The binder covers a surface of a DUF427 domain-containing protein from Rhodobacterales, where strands and loops lie beside short helical turns. This surface mixes nonpolar side chains with charged and polar groups.

Target sequence: MDHAITLRKAGGTWTLRAGGAVLAESTTALELTEKNAPPQIYFPCRDVAMALLEPSNHTSHCDHKGTAHYFSIITKSTKLANVASGYANPTEALAAIKDHVTFQTSDQVTVERI

The starting design is a 72-residue minibinder: QRRFRRFSFPTSAFSSGMSFRELLEYFRAQGVNLSERTLRRQTKEDLIEFFGFTDEEAEAFLRFRARLARRQ

Modelled complex:
Amino acid sequence: MDHAITLRKAGGTWTLRAGGAVLAESTTALELTEKNAPPQIYFPCRDVAMALLEPSNHTSHCDHKGTAHYFSIITKSTKLANVASGYANPTEALAAIKDHVTFQTSDQVTVERI
Amino acid sequence: QRRFRRFSFPTSAFSSGMSFRELLEYFRAQGVNLSERTLRRQTKEDLIEFFGFTDEEAEAFLRFRARLARRQ
Repeated sequence: MDHAITLRKAGGTWTLRAGGAVLAESTTALELTEKNAPPQIYFPCRDVAMALLEPSNHTSHCDHKGTAHYFSIITKSTKLANVASGYANPTEALAAIKDHVTFQTSDQVTVERI
Repeated sequence: QRRFRRFSFPTSAFSSGMSFRELLEYFRAQGVNLSERTLRRQTKEDLIEFFGFTDEEAEAFLRFRARLARRQ
């Protein structure tokens, strides 16, 4: 069974909020859609407060996307572990997500169009 | 061993008339590329918790922001 992945411009202005803080805002985000998964919004790194992201030793691998490298958000009182990820060397089909990061949504991490 | 980055808020620049554009360039130079709209939405608690402001720095930022809103 083919694993269909669609990558397109997300459109509009998108934000990433962690707790109450907005840490990313972009008009050029990409939307990745795949079967059986919620859409993922990929922010260009230049539109993200990357200084607040700490690289993690955690990785994961998808044959269709490549190897994902993870980041944590370190705050004064806590750590939001491995909440962001990106592909330094994505597959050819998904080359456009290079130098982008996506965020896992949760009660503490919100990605939304404004 | 913690990597929490502390940003200094340039409170002295307010007496010299720093614009919001100049403040954004200060943040951008430190890797925070957010819009004026987005920085205006940060709460005192977020400035302290995520940006590492002291209480005094956060209060100074809020006063600066309030001053700009009244001038519009």

All structures and binding effects here are computed, not measured. Substitutions are always in the binder, and each variant is built on and compared with the running best.

Is predicted binding preserved in the F4→M + N33→H + T38→I + E49→D variant?

Result: Yes, essentially preserved, and the starting design stays. In helix 3, the shorter D49 still hydrogen-bonds to target T75 and S77. M4 loses target I74, while I38 trades polar contact for nonpolar packing. Gains and losses may cancel.

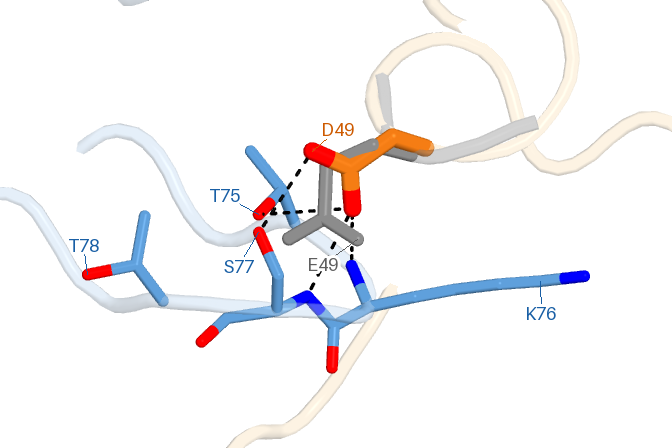
E49→D near target T75, K76, S77 and T78, with the old side chain gray, the new one orange and target residues blue. These views use one predicted model apiece and draw its polar contacts as dashes; the discussion ignores those that don't recur across predictions.

Would the Q1→N + R3→G + N33→D variant be expected to lose grip on the target?

Result: No, its predicted grip tightens, and it becomes the running best. Q1 had no steady contact, whereas N1 hydrogen-bonds to the target backbone at T75 and T78 and rests against K76. This plausibly outweighs the bond that N33 made to target R46's backbone, though no substitution is isolated.

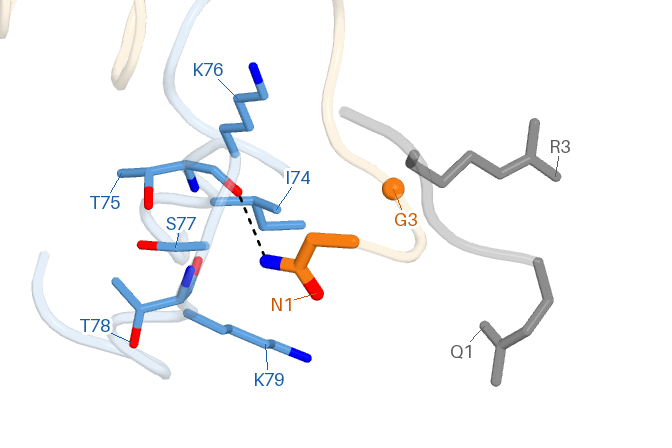
Q1→N + R3→G near target I74 through K79, with the old binder laid onto the new pose.

True or false: with E49→L, the binder is predicted to bind less well than the running best.

Result: True, so E49 stays. The variant has no reliable placement on the target. Leucine cannot reproduce glutamate's side-chain hydrogen bonds to the target's T75–S77 loop, which probably explains the decline.

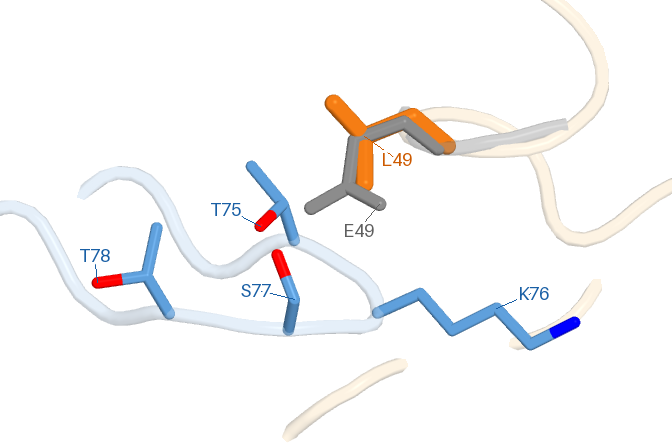
E49→L near target T75, K76, S77 and T78.

On the predictions, should F51→H go into affinity maturation?

Result: No; it seems to undermine binding severely, leaving the binding arrangement uncertain. F51, in helix 3, lies against target L52. Smaller, more polar histidine probably suits that leucine poorly and may also disturb the binder's own core.

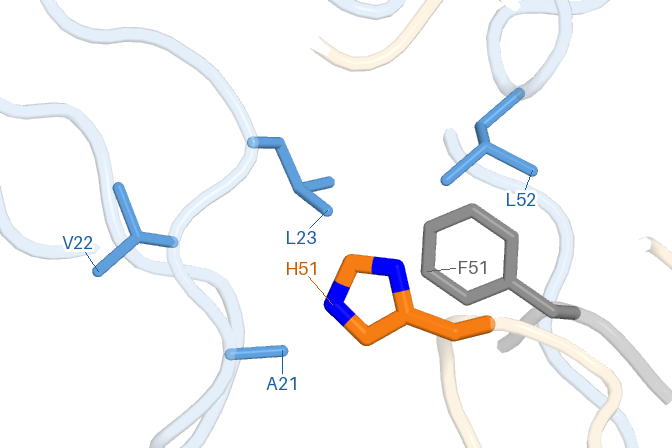
F51→H near target A21, V22, L23 and L52.

True or false: relative to the running best, T38→I is predicted to favor binding.

Result: True, and it is carried forward. In helix 2, threonine touched target V22 and hydrogen-bonded to target E25; isoleucine instead settles against target L23 and A24. Nonpolar packing appears worth more here than the hydrogen bond, a benefit not evident in the first variant's combination.

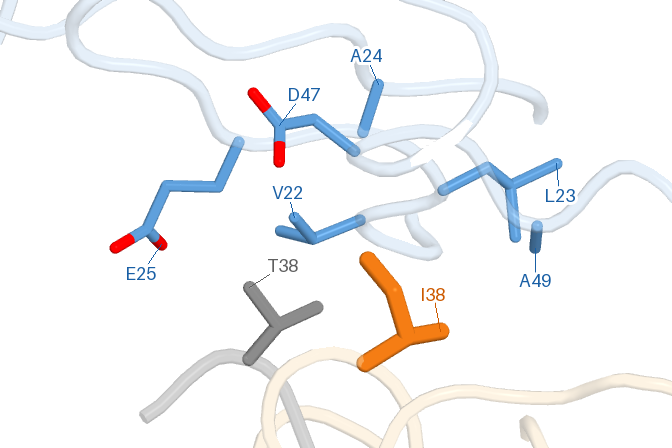
T38→I near target V22, L23, A24, E25, D47 and A49.

Is predicted binding preserved in the F7→L + R37→M + R41→N + F50→A variant?

Result: No, it is greatly reduced, with no dependable pose, and the variant is dropped. Both arginines formed salt bridges with target E25, which neutral replacements cannot do. Alanine lacks the ring that F50 laid across target A18, A21, L23, I73 and T75, and F7 had touched target A51 and L52. Any of these changes could contribute.

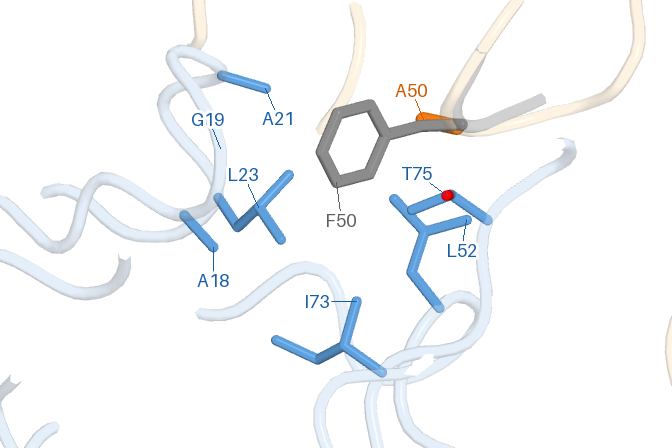
F50→A near target A18, G19, A21, L23, L52, I73 and T75, with the variant laid onto the earlier design's pose.

Would the N1→S + D33→N + Q42→M variant be expected to lose grip?

Result: Yes, its predicted grip loosens, so it is set aside. S1 gives up asparagine's bonds to the target's T75–T78 loop, and M42 loses glutamine's bond to the backbone of target V22. N33 regains its bond to target R46, apparently without compensating.

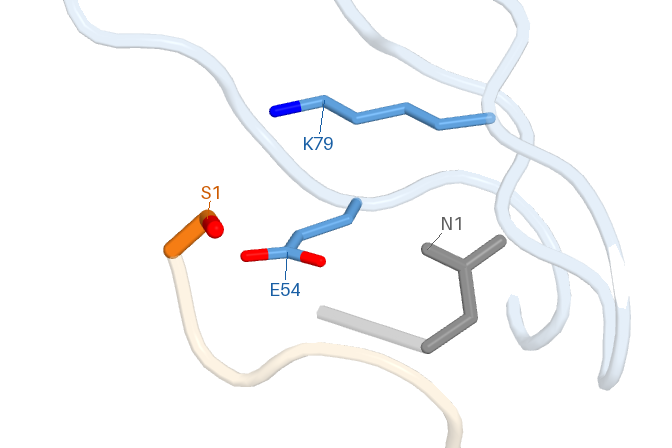
N1→S near target E54 and K79, with the old binder laid onto the new pose.

True or false: with E25→R + V32→L + S35→P, the binder is predicted to bind less well than the running best.

Result: False; it is modelled to bind better and becomes the running best. S35 had no steady contact, but proline's ring sits against target D47 and V48, perhaps also stiffening the binder loop. Binder R37 gains a salt bridge to target D47, while F7 loses its packing. L32 only grazes the target and R25 makes no lasting contact, so P35 is a plausible but unproven contributor.

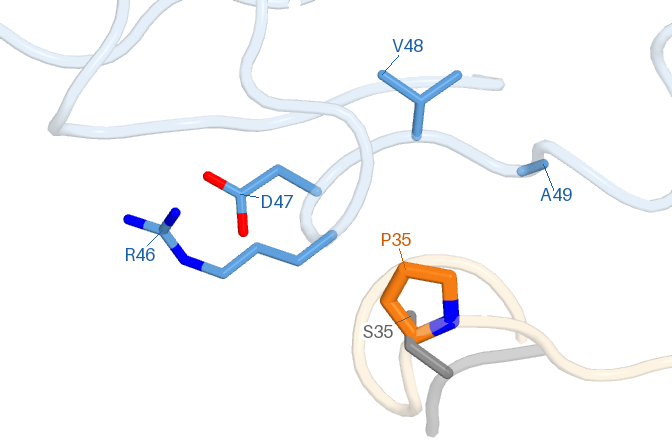
S35→P near target R46, D47, V48 and A49.

On the predictions, should L34→F go into affinity maturation?

Result: No; it seems to undermine binding. This loop leucine contacts target A49, whereas phenylalanine lies against target A51 and L52, and binder E49 loses its packing against target S77. The bulkier ring may shift the binder's seating.

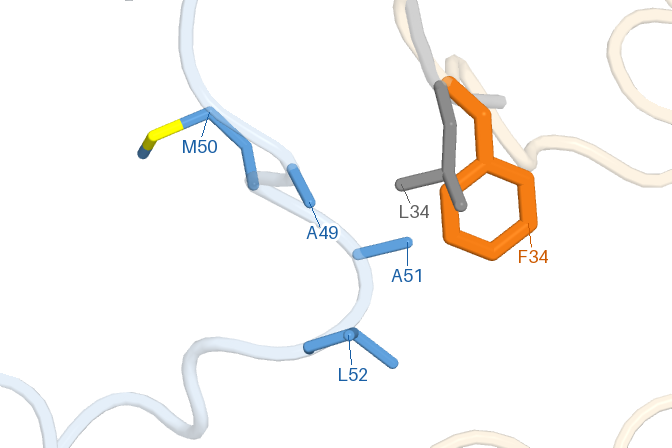
L34→F near target A49, M50, A51 and L52.

True or false: relative to the running best, G3→I + F4→H + R37→K + I48→Q is predicted to favor binding.

Result: False; it is expected to disfavor binding and is not kept. F4 rested on target I74, T75 and K76, which H4 only brushes, and binder N1 loses its hold nearby. K37 keeps the salt bridge to target D47, so the loosened N-terminus is the likelier cause.

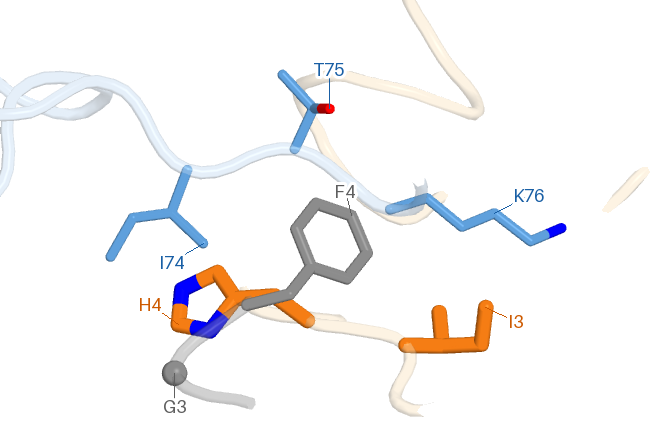
F4→H + G3→I near target I74, T75 and K76.

Is predicted binding preserved in the D33→V + P35→G + E49→L variant?

Result: No, it drops sharply, and the running best stands. Glycine loses proline's contact with target D47 and V48. Of glutamate's interactions, L49 retains only the backbone-to-backbone bond with target K76. That fits the earlier decline with E49→L alone, though the other substitutions may add to it.

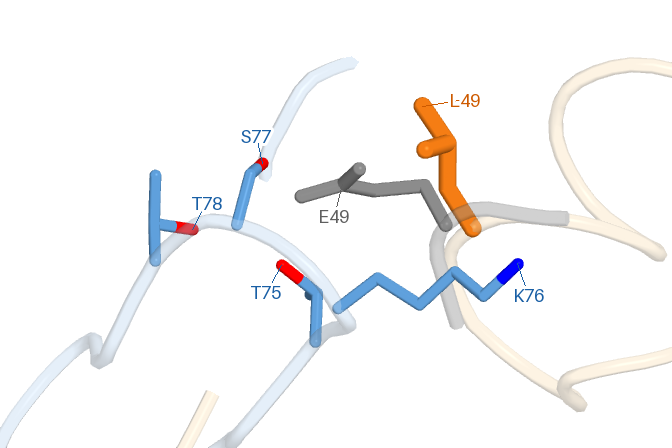
E49→L near target T75, K76, S77 and T78.

Would the R2→E variant be expected to lose grip?

Result: No, its predicted grip stays about the same, and R2 is retained. Either side chain merely skims target I74, which may be why reversing the charge matters little.

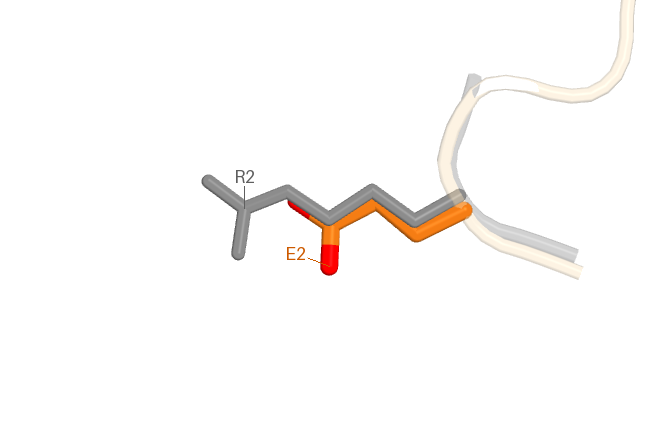
R2→E, with no target residue close enough to draw.

True or false: with P10→S + M18→A + R21→A + Q42→M, the binder is predicted to bind less well than the running best.

Result: False; computed binding improves, making this the running best. None of the new residues contacts the target steadily, and Q42's bond to target V22 is lost. Elsewhere, binder L32 and L34 gain packing on target L52, and P35 on target A49, while binder E49 and F50 lose some. The effect may be indirect; the contacts do not identify which substitution helps.

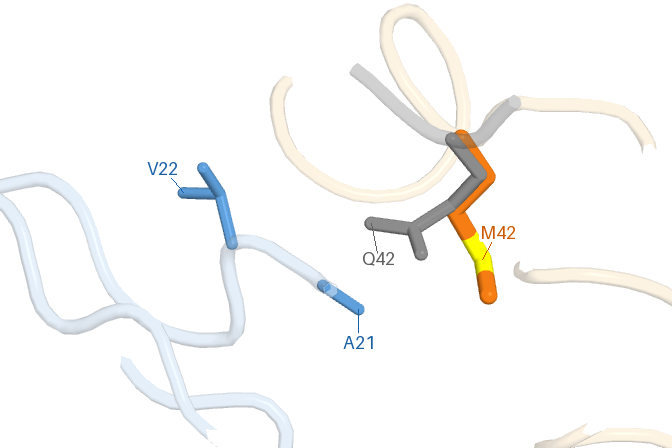
Q42→M near target A21 and V22.

On the predictions, should R2→E + L24→R + D55→E go into affinity maturation?

Result: Optional; binding seems about unchanged, and the running best stays. Binder position 2 remains marginal, and positions 24 and 55, in helices 1 and 4, have no steady target contact before or after.

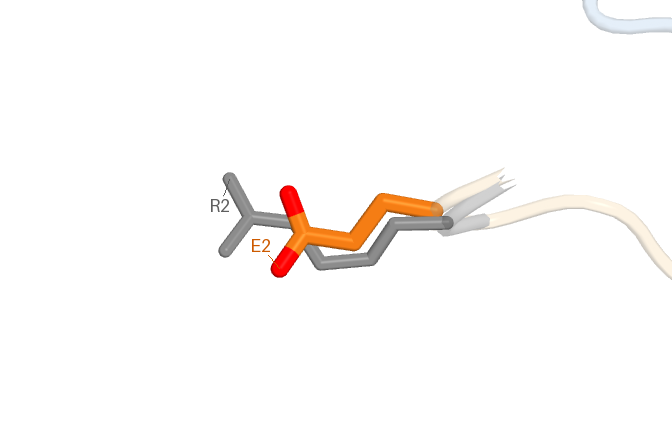
R2→E, with no target residue near enough to show.

True or false: relative to the running best, D55→E alone is predicted to favor binding.

Result: False; expected binding is essentially unaffected, so D55 stays. The substitution keeps the charge and lengthens a side chain outside the interface.

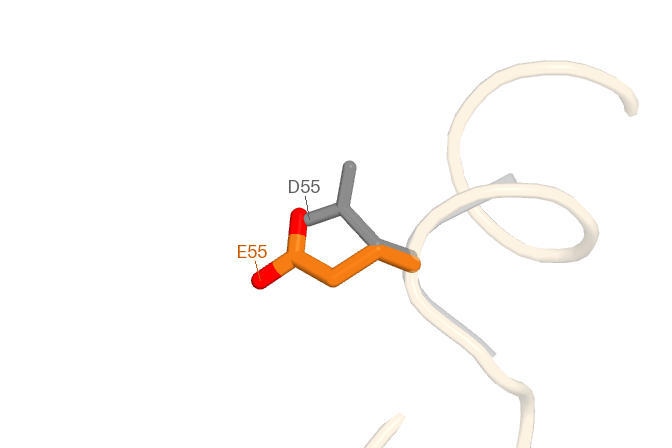
D55→E, with no target residue close enough to draw.

Is predicted binding preserved in the F4→L + L34→Y + I48→L variant?

Result: No, it is much reduced, and the variant is discarded. L4 loses target I74. Y34 keeps target A49 but exchanges L52 for L23, and neighboring binder residues L32 and P35 lose contacts. As with F34, an aromatic ring may fit this loop poorly, although its share of the decline is unknown.

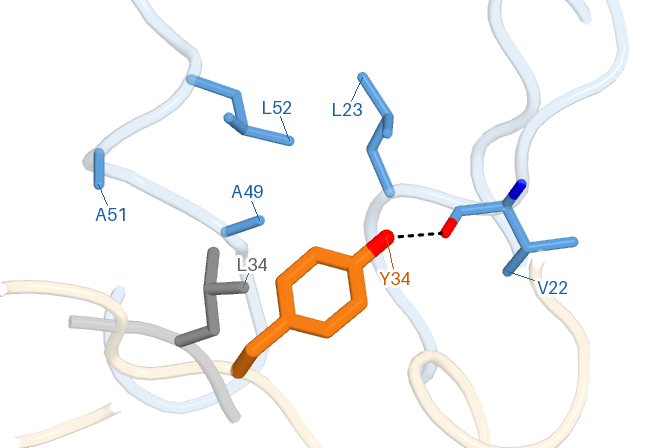
L34→Y near target V22, L23, A49, A51 and L52.

Would the F4→L + D33→H + D46→E variant be expected to lose grip?

Result: Yes, its predicted grip loosens greatly, so it is not kept. H33 adds a backbone bond to target M50 and E46 still touches target A21, but L4 again loses target I74, and binder L32 and L34 leave target L52. F4→L is a suspect, yet it is never tested alone, and M4 lost I74 in a variant that held steady.

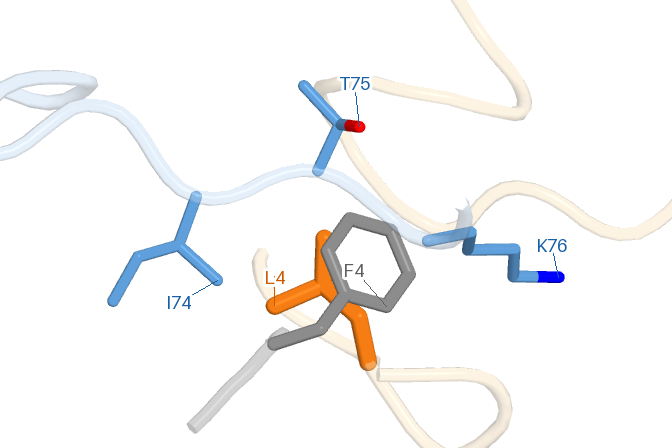
F4→L near target I74, T75 and K76.

The best design overall carries Q1→N + R3→G + P10→S + M18→A + R21→A + E25→R + V32→L + N33→D + S35→P + T38→I + Q42→M. It is predicted to bind far better than the start, with a confidently modelled interface.

Final sequence: NRGFRRFSFSTSAFSSGASFAELLRYFRAQGLDLPERILRRMTKEDLIEFFGFTDEEAEAFLRFRARLARRQ

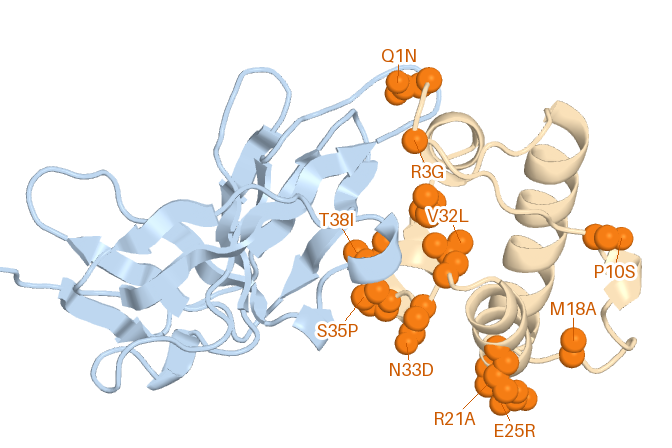
The whole final complex, with the target pale blue, the binder pale orange and side chains that differ from the start as orange spheres.

The predictions favor nonpolar coverage of this target with polar anchors alongside. Single substitutions support isoleucine at binder position 38 against target V22–A24, phenylalanine at 51 against target L52, leucine at 34 against target A49 and L52, and a hydrogen-bonding side chain such as glutamate at 49 for target T75 and S77.

Combined substitutions suggest, less firmly, N1 and F4 along the target's I74–T78 stretch, P35 against target D47–A49, F50 over target A21 and L23, and positive charges at 37 and 41 near target E25. Binder positions 2, 24 and 55 appear tolerant. The predictions argue against aromatic rings at 34, leucine at 49 and histidine at 51, and advise caution in shrinking F4 or F50.